Side-chain replacements in a minibinder against an HPr family phosphocarrier protein

The target is an HPr family phosphocarrier protein from Bacillota: MKQYKIMLPGVAEAKEFVAAATKCDFDIDVYYNRVTIDAKSILGVLSLDLTKALTVEFNGENVEFETYLLEKAPSRIHAA

The starting binder has 92 residues: SQEKKDRLIQEMARVIEKLEKSGNPKFIKIIDDIVDYLEKNGISGLEAREIIKERIYNSFKKIDIGPNQKDAEKFMRVYEAYMKEKAALENQ

Modelled complex:
């Protein structure tokens, strides 16, 4: 189980995130305030409060995606 | 209650995901129009959340999406309950 905190400040960033998540072979969840959505759903992601840090959670490994998530950290603080 | 509002948001999200996975061409067009609007206007965050729900709701009121119409009707019922709960919380 891996978890990352990210910020997606706008629609362009959300589209980029969903595209990156869609390339992964495993399911990816995004959490905000007890609301869970599929990271591969553009309307789902855009319906979250993008002014807040989001938690991305998955079981799996994808170095490109994880590197991408680290660049989206709220203060560029690495999760691990 | 805030908890009820959050559950309604979750239920709407699940219906949206189901409709996206279905590949329904009318719903895909609705998605494309909403995303274009948000991007063109630089809208995100709390405002985007409400616009997405409202635009989906208004589209479903006007358009029968065919095979997945039951899911569209479910979304409309949940959205109406959401708006009632939201209004109730705002009147406190």
């Amino acid at each position: 189980m891996k978890q990352y905190k990210i910020m997606l400040p706008g629609v362009a960033e959300a589209k980029e995130f969903v595209a990156a998540a869609t390339k992964c072979d495993f399911d990816i969840d995004v959490y905000y305030n007890r609301v869970t959505i599929d990271a591969k759903s553009i309307l789902g992601v855009l319906s979250l409060d993008l002014t807040k840090a989001l938690t991305v959670e998955f079981n799996g490994e994808n170095v490109e995606f994880e590197t991408y998530l680290l660049e989206k950290a709220p203060s560029r603080i690495h999760a691990a | 209650s805030q908890e009820k509002k959050d559950r309604l948001i979750q239920e709407m999200a699940r219906v949206i995901e189901k409709l996206e996975k279905s590949g329904n061409p009318k719903f895909i067009k609705i998605i494309d129009d909403i995303v274009d609007y948000l991007e063109k206007n630089g809208i995100s965050g709390l405002e985007a959340r409400e616009i997405i729900k409202e635009r989906i709701y208004n589209s479903f009121k006007k358009i029968d999406i065919g095979p997945n119409q039951k899911d569209a009707e479910k979304f409309m019922r949940v959205y109406e309950a959401y708006m009632k709960e939201k209004a109730a919380l705002e009147n406190q």

The site centers on the target's helical stretch from Ile42 to Ser47, where Leu43 meets the binder's Ile16, Phe27, Ile31 and Ile34. Binder helix 1 follows the target strand from Val35 to Asp38, helix 2 reaches target Val11 and Lys15, and helix 3 lies against target Leu46 through Asp49.

All structures and binding effects here are computed predictions, with no experimental measurement behind them. Each step makes replacements in the parent sequence, meaning the best binder so far, and is compared with it.

1. F27I replaces a helix 2 phenylalanine that rests on target Leu43. It is likely a wash, and the parent sequence stays. Ile27 makes no lasting contact, which suggests that the other binder residues around target Leu43 cover it well enough.

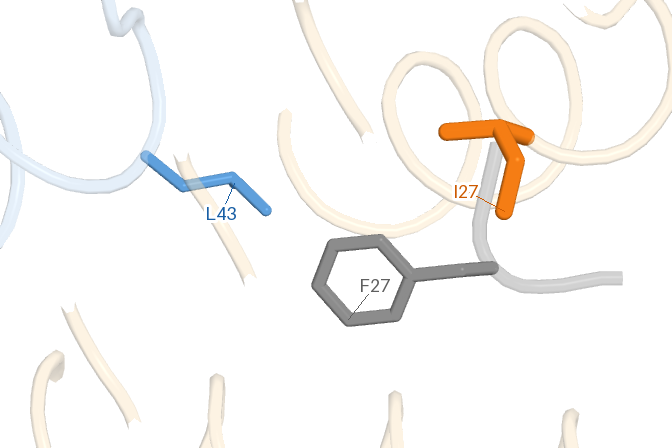
F27I beside target Leu43, with the old side chain in gray, the new one in orange and target residues in blue. The close-ups each come from a single predicted structure, whose polar contacts are dashed; only those that persist from model to model count as bonds in the text.

2. E20F replaces a helix 1 glutamate that hydrogen bonds to target Ser41 and the backbone of Leu43. Given this replacement, the binder will likely bind far worse. The variant cannot be placed reliably on the target, plausibly because a bulky ring can form neither hydrogen bond.

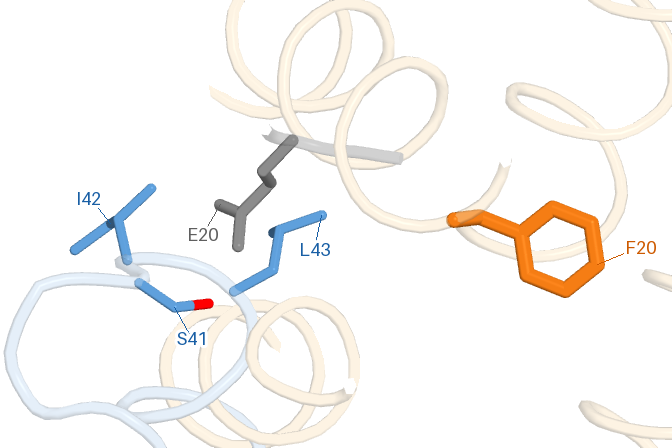
E20F laid onto the parent's pose, with target Ser41, Ile42 and Leu43.

3. E20H changes the same glutamate, while L38I changes a helix 2 leucine that grazes target Val11 and Leu46. The complex is predicted to hold less tightly than the parent's. No dependable binding position emerges. Histidine may be a poor substitute for the carboxylate, but the two replacements cannot be judged separately.

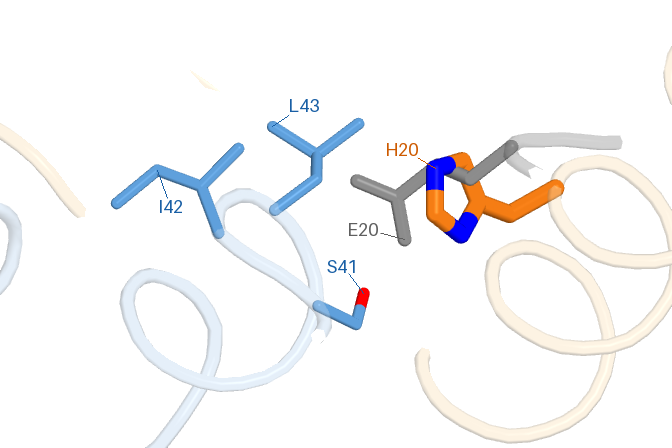
E20H with target Ser41, Ile42 and Leu43.

4. I56Y replaces a helix 3 isoleucine that only brushes target Leu43. It probably makes no difference to binding. Both Tyr56 and binder Val35 now lean on that leucine, so covering it further seems to bring little.

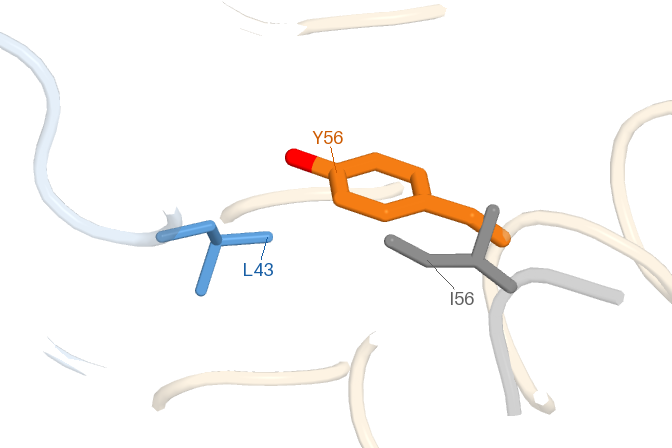
I56Y with target Leu43.

5. S44E alters a binder loop serine at the fringe of target Pro9, Gly10 and Leu50. In this binder, it has no appreciable predicted effect. Glu44 settles against target Gly10, but a charged group may gain little from such a largely nonpolar patch.

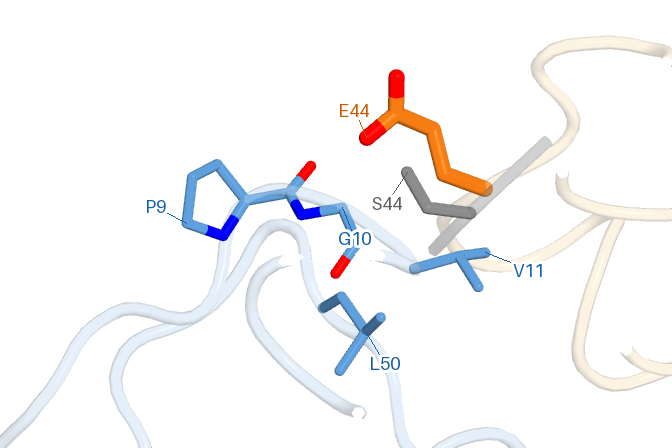
S44E with target Pro9, Gly10, Val11 and Leu50.

6. A48E and I52W both fall in helix 3, where Ala48 skims target Leu46 and Ile52 presses on it. Once they are made, the modelled interaction is preserved at about the parent's level. Glu48 remains peripheral, and Trp52 lies on target Leu43 and Ser47, perhaps trading one surface for another of similar worth.

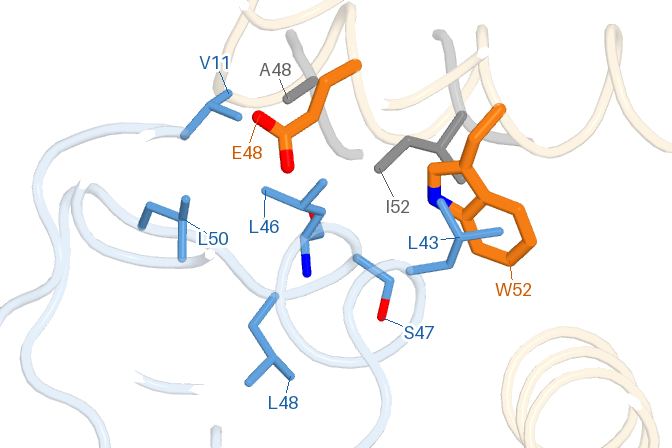
I52W and A48E with target Val11, Leu43, Leu46, Ser47 and Leu50.

7. E17R replaces a helix 1 glutamate that hydrogen bonds to the backbone of target Asp38 while sitting near its negative charge. This is likely an improvement. Arg17 forms a salt bridge with target Asp38, lies along Lys40 and Ser41, and hydrogen bonds to the Lys40 backbone. Turning repulsion into attraction probably explains the gain, and E17R enters the parent sequence.

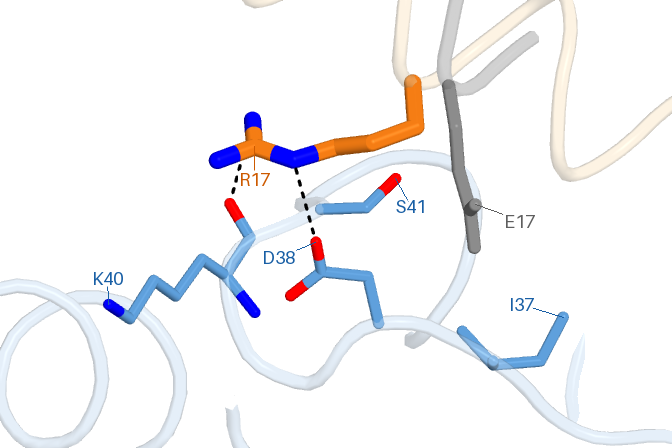
E17R with target Ile37, Asp38, Lys40 and Ser41.

8. G45H adds a side chain to a loop glycine in faint contact with target Leu46 and Leu48 through Leu50. The binder will likely bind no differently. His45 hydrogen bonds to the backbone of target Pro9 and meets Leu50 and Thr51. Binder Arg49 gains target Leu48 while binder Phe27 loses target Leu43, so the changes may cancel.

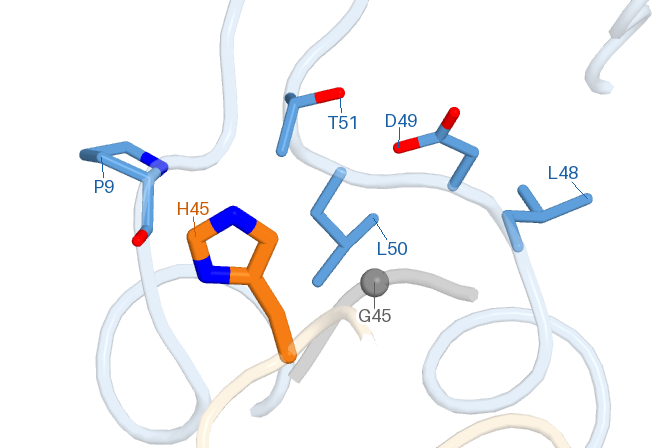
G45H with target Pro9 and Leu48 through Thr51.

9. E20A trims away the carboxylate that bonds to target Ser41 and the Leu43 backbone. The computed complex is far weaker than the parent's. Ala20 has no stable contact, and helix 1 also loses interactions with target Val35, Thr36 and Leu43, although helix 2 gains some with Ile42 and Leu46. Since small and large substitutes both fare badly, the glutamate's hydrogen bonds probably anchor helix 1.

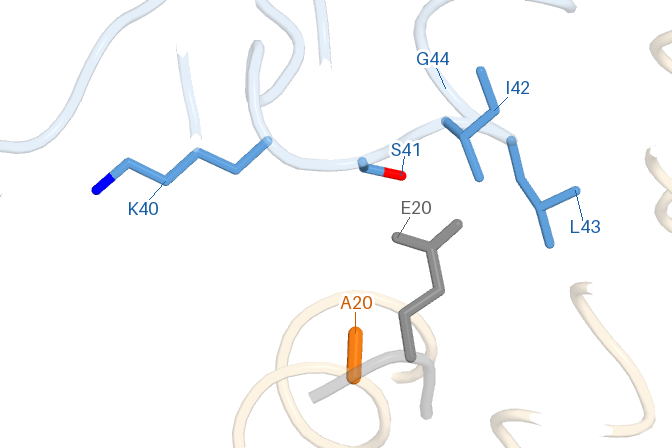
E20A with target Lys40 through Gly44.

10. D6N neutralizes a helix 1 aspartate lying against target Val35. It probably leaves binding unchanged. Asn6 does not hold that contact, and binder Ile9 and Phe27 lose their packing, as does Gln10 its hydrogen bond to the target Thr36 backbone. The contacts do not explain why these losses cost so little.

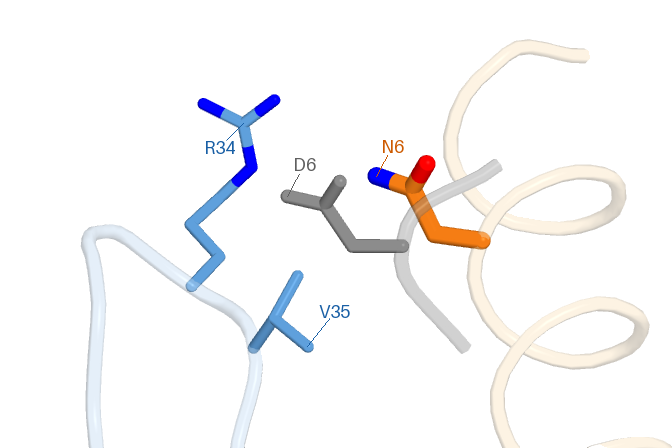
D6N with target Arg34 and Val35.

11. S44I replaces the loop serine, which in this parent lightly touches target Pro9 and Leu50. When introduced, it is predicted to improve binding greatly. Ile44 nestles against target Gly10, Leu50 and Thr51, and binder Leu38 now engages target Leu46. Glutamate brought no gain here, so nonpolar bulk seems to matter more than reach alone. S44I joins E17R in the parent sequence.

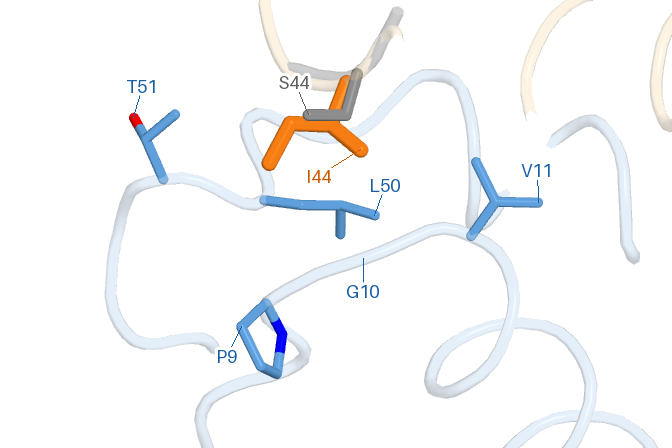
S44I with target Pro9, Gly10, Val11, Leu50 and Thr51.

12. L46S replaces the binder's helix 3 leucine that sits against target Asp49. Once it is made, the predicted interaction is severely undermined. The variant has no trustworthy placement on the target, so the cause is uncertain.

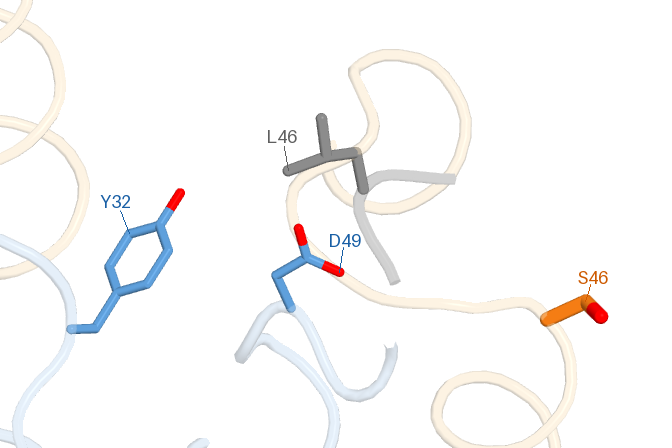
L46S laid onto the parent's pose, with target Tyr32 and Asp49.

13. D6E lengthens an aspartate that now just reaches target Arg34 and Val35, and I31M replaces a helix 2 isoleucine resting on target Leu43. The pair is likely a wash. Glu6 meets target Arg34, Met31 spans target Ile42 and Leu43, and binder Val35 picks up target Leu46. The cost of ordering longer, flexible side chains may offset the added contact.

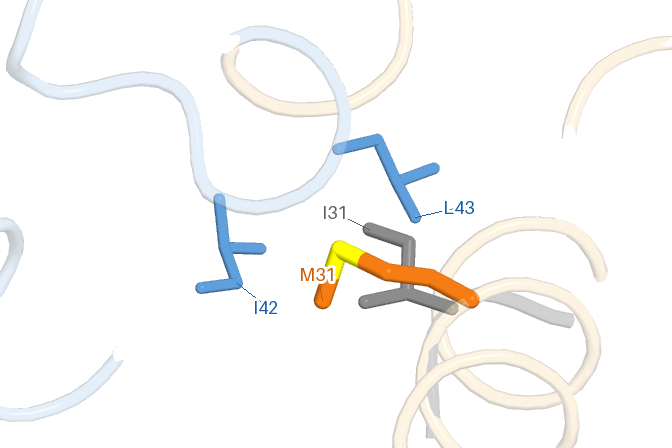
I31M with target Ile42 and Leu43.

14. L38E puts a charge in place of the helix 2 leucine that now sits against target Leu46. With it, the binder will likely bind far worse. Glu38 only skims target Val11 and Leu46, and binder Ile52 loses its contact with target Leu43. A carboxylate is probably costly to bury among these nonpolar side chains.

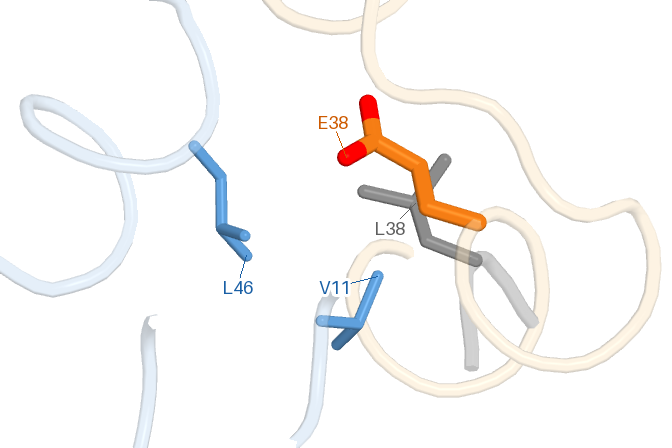
L38E with target Val11 and Leu46.

15. L46N swaps the binder leucine beside target Asp49 for an asparagine. The complex is expected to hold about as tightly as the parent's. Asn46 has no persistent target contact, so packing against Asp49 appears dispensable. The contacts leave unexplained why serine fares so much worse here.

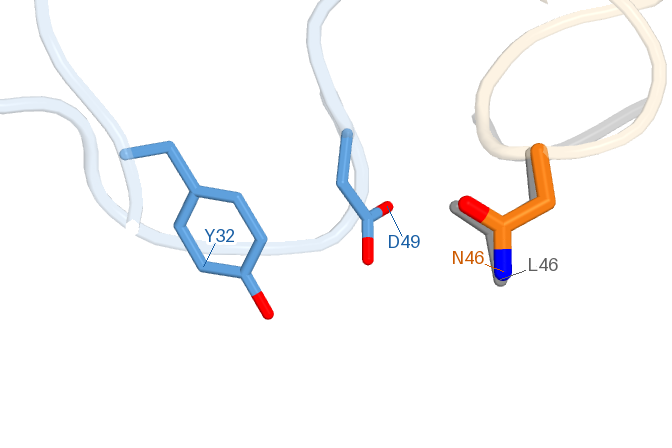
L46N with target Tyr32 and Asp49.

16. K29E reverses the charge of a helix 2 lysine with no regular target contact, and G45S replaces the loop glycine bordering target Leu48 through Thr51. Together they probably impair binding severely. No reliable complex is obtained, and neither replacement can be singled out. Histidine was tolerated at position 45 in an earlier parent, which argues against a general need for glycine.

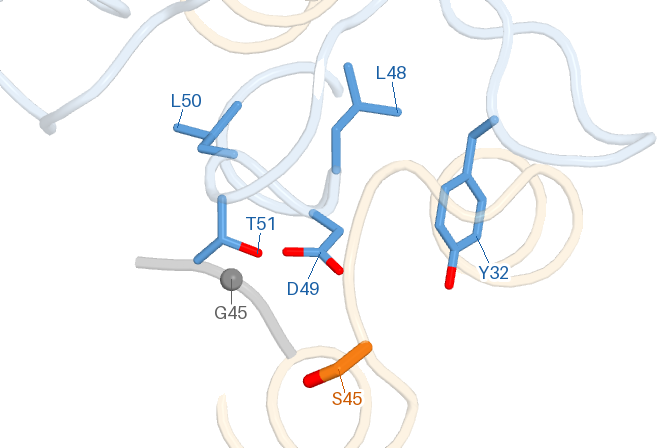
G45S laid onto the parent's pose, with target Tyr32 and Leu48 through Thr51.

17. I31S shrinks the helix 2 isoleucine on target Leu43, and K53F replaces a helix 3 lysine that has no lasting target contact. Introduced together, they improve predicted binding, and both are kept. Ser31 still touches target Leu43, and Phe53 lies against target Ser47. In helix 1, Glu3 gains contact with target Arg34, and Asp6 with target Arg34 and Val35. The new aromatic packing may help, but neither replacement is tested alone.

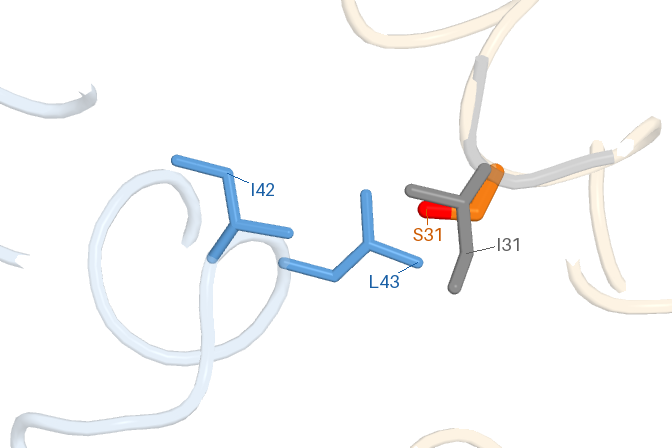
I31S with target Ile42 and Leu43.

The best design of the series carries E17R, I31S, S44I and K53F. Its interface is modelled with confidence, and it is predicted to bind far better than the starting binder.

Final sequence: SQEKKDRLIQEMARVIRKLEKSGNPKFIKISDDIVDYLEKNGIIGLEAREIIFERIYNSFKKIDIGPNQKDAEKFMRVYEAYMKEKAALENQ

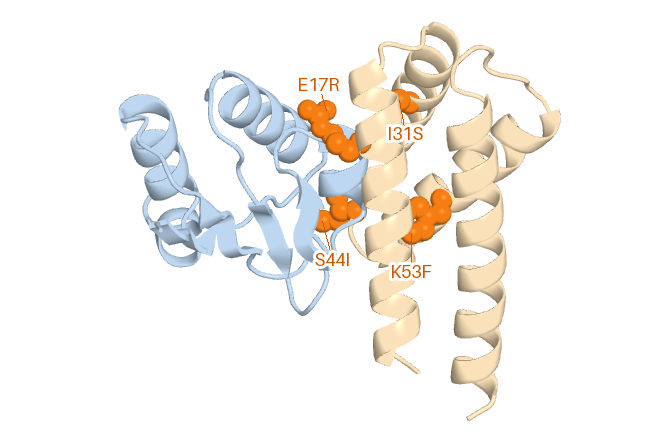
The final complex, with the target in pale blue, the binder in pale orange and side chains that differ from the start as orange spheres.

Against this target, the predictions favor a polar anchor beside a nonpolar center. On helix 1, they favor glutamate at binder position 20, hydrogen bonded to target Ser41 and the Leu43 backbone, and arginine at 17, paired with target Asp38. They also favor leucine at 38 against target Leu46, and a nonpolar side chain such as isoleucine at 44 against target Gly10, Leu50 and Thr51. Binder positions 16, 27, 31, 34 and 52 surround target Leu43, and those that were varied allow some latitude. Serine at 31 and phenylalanine at 53 are favored as a pair.

The predictions disfavor removing the carboxylate at binder position 20, an acidic residue at 17 or 38, serine at 46, and K29E combined with G45S. Larger side chains that simply add contact, as at 45 and 56, bring no predicted gain.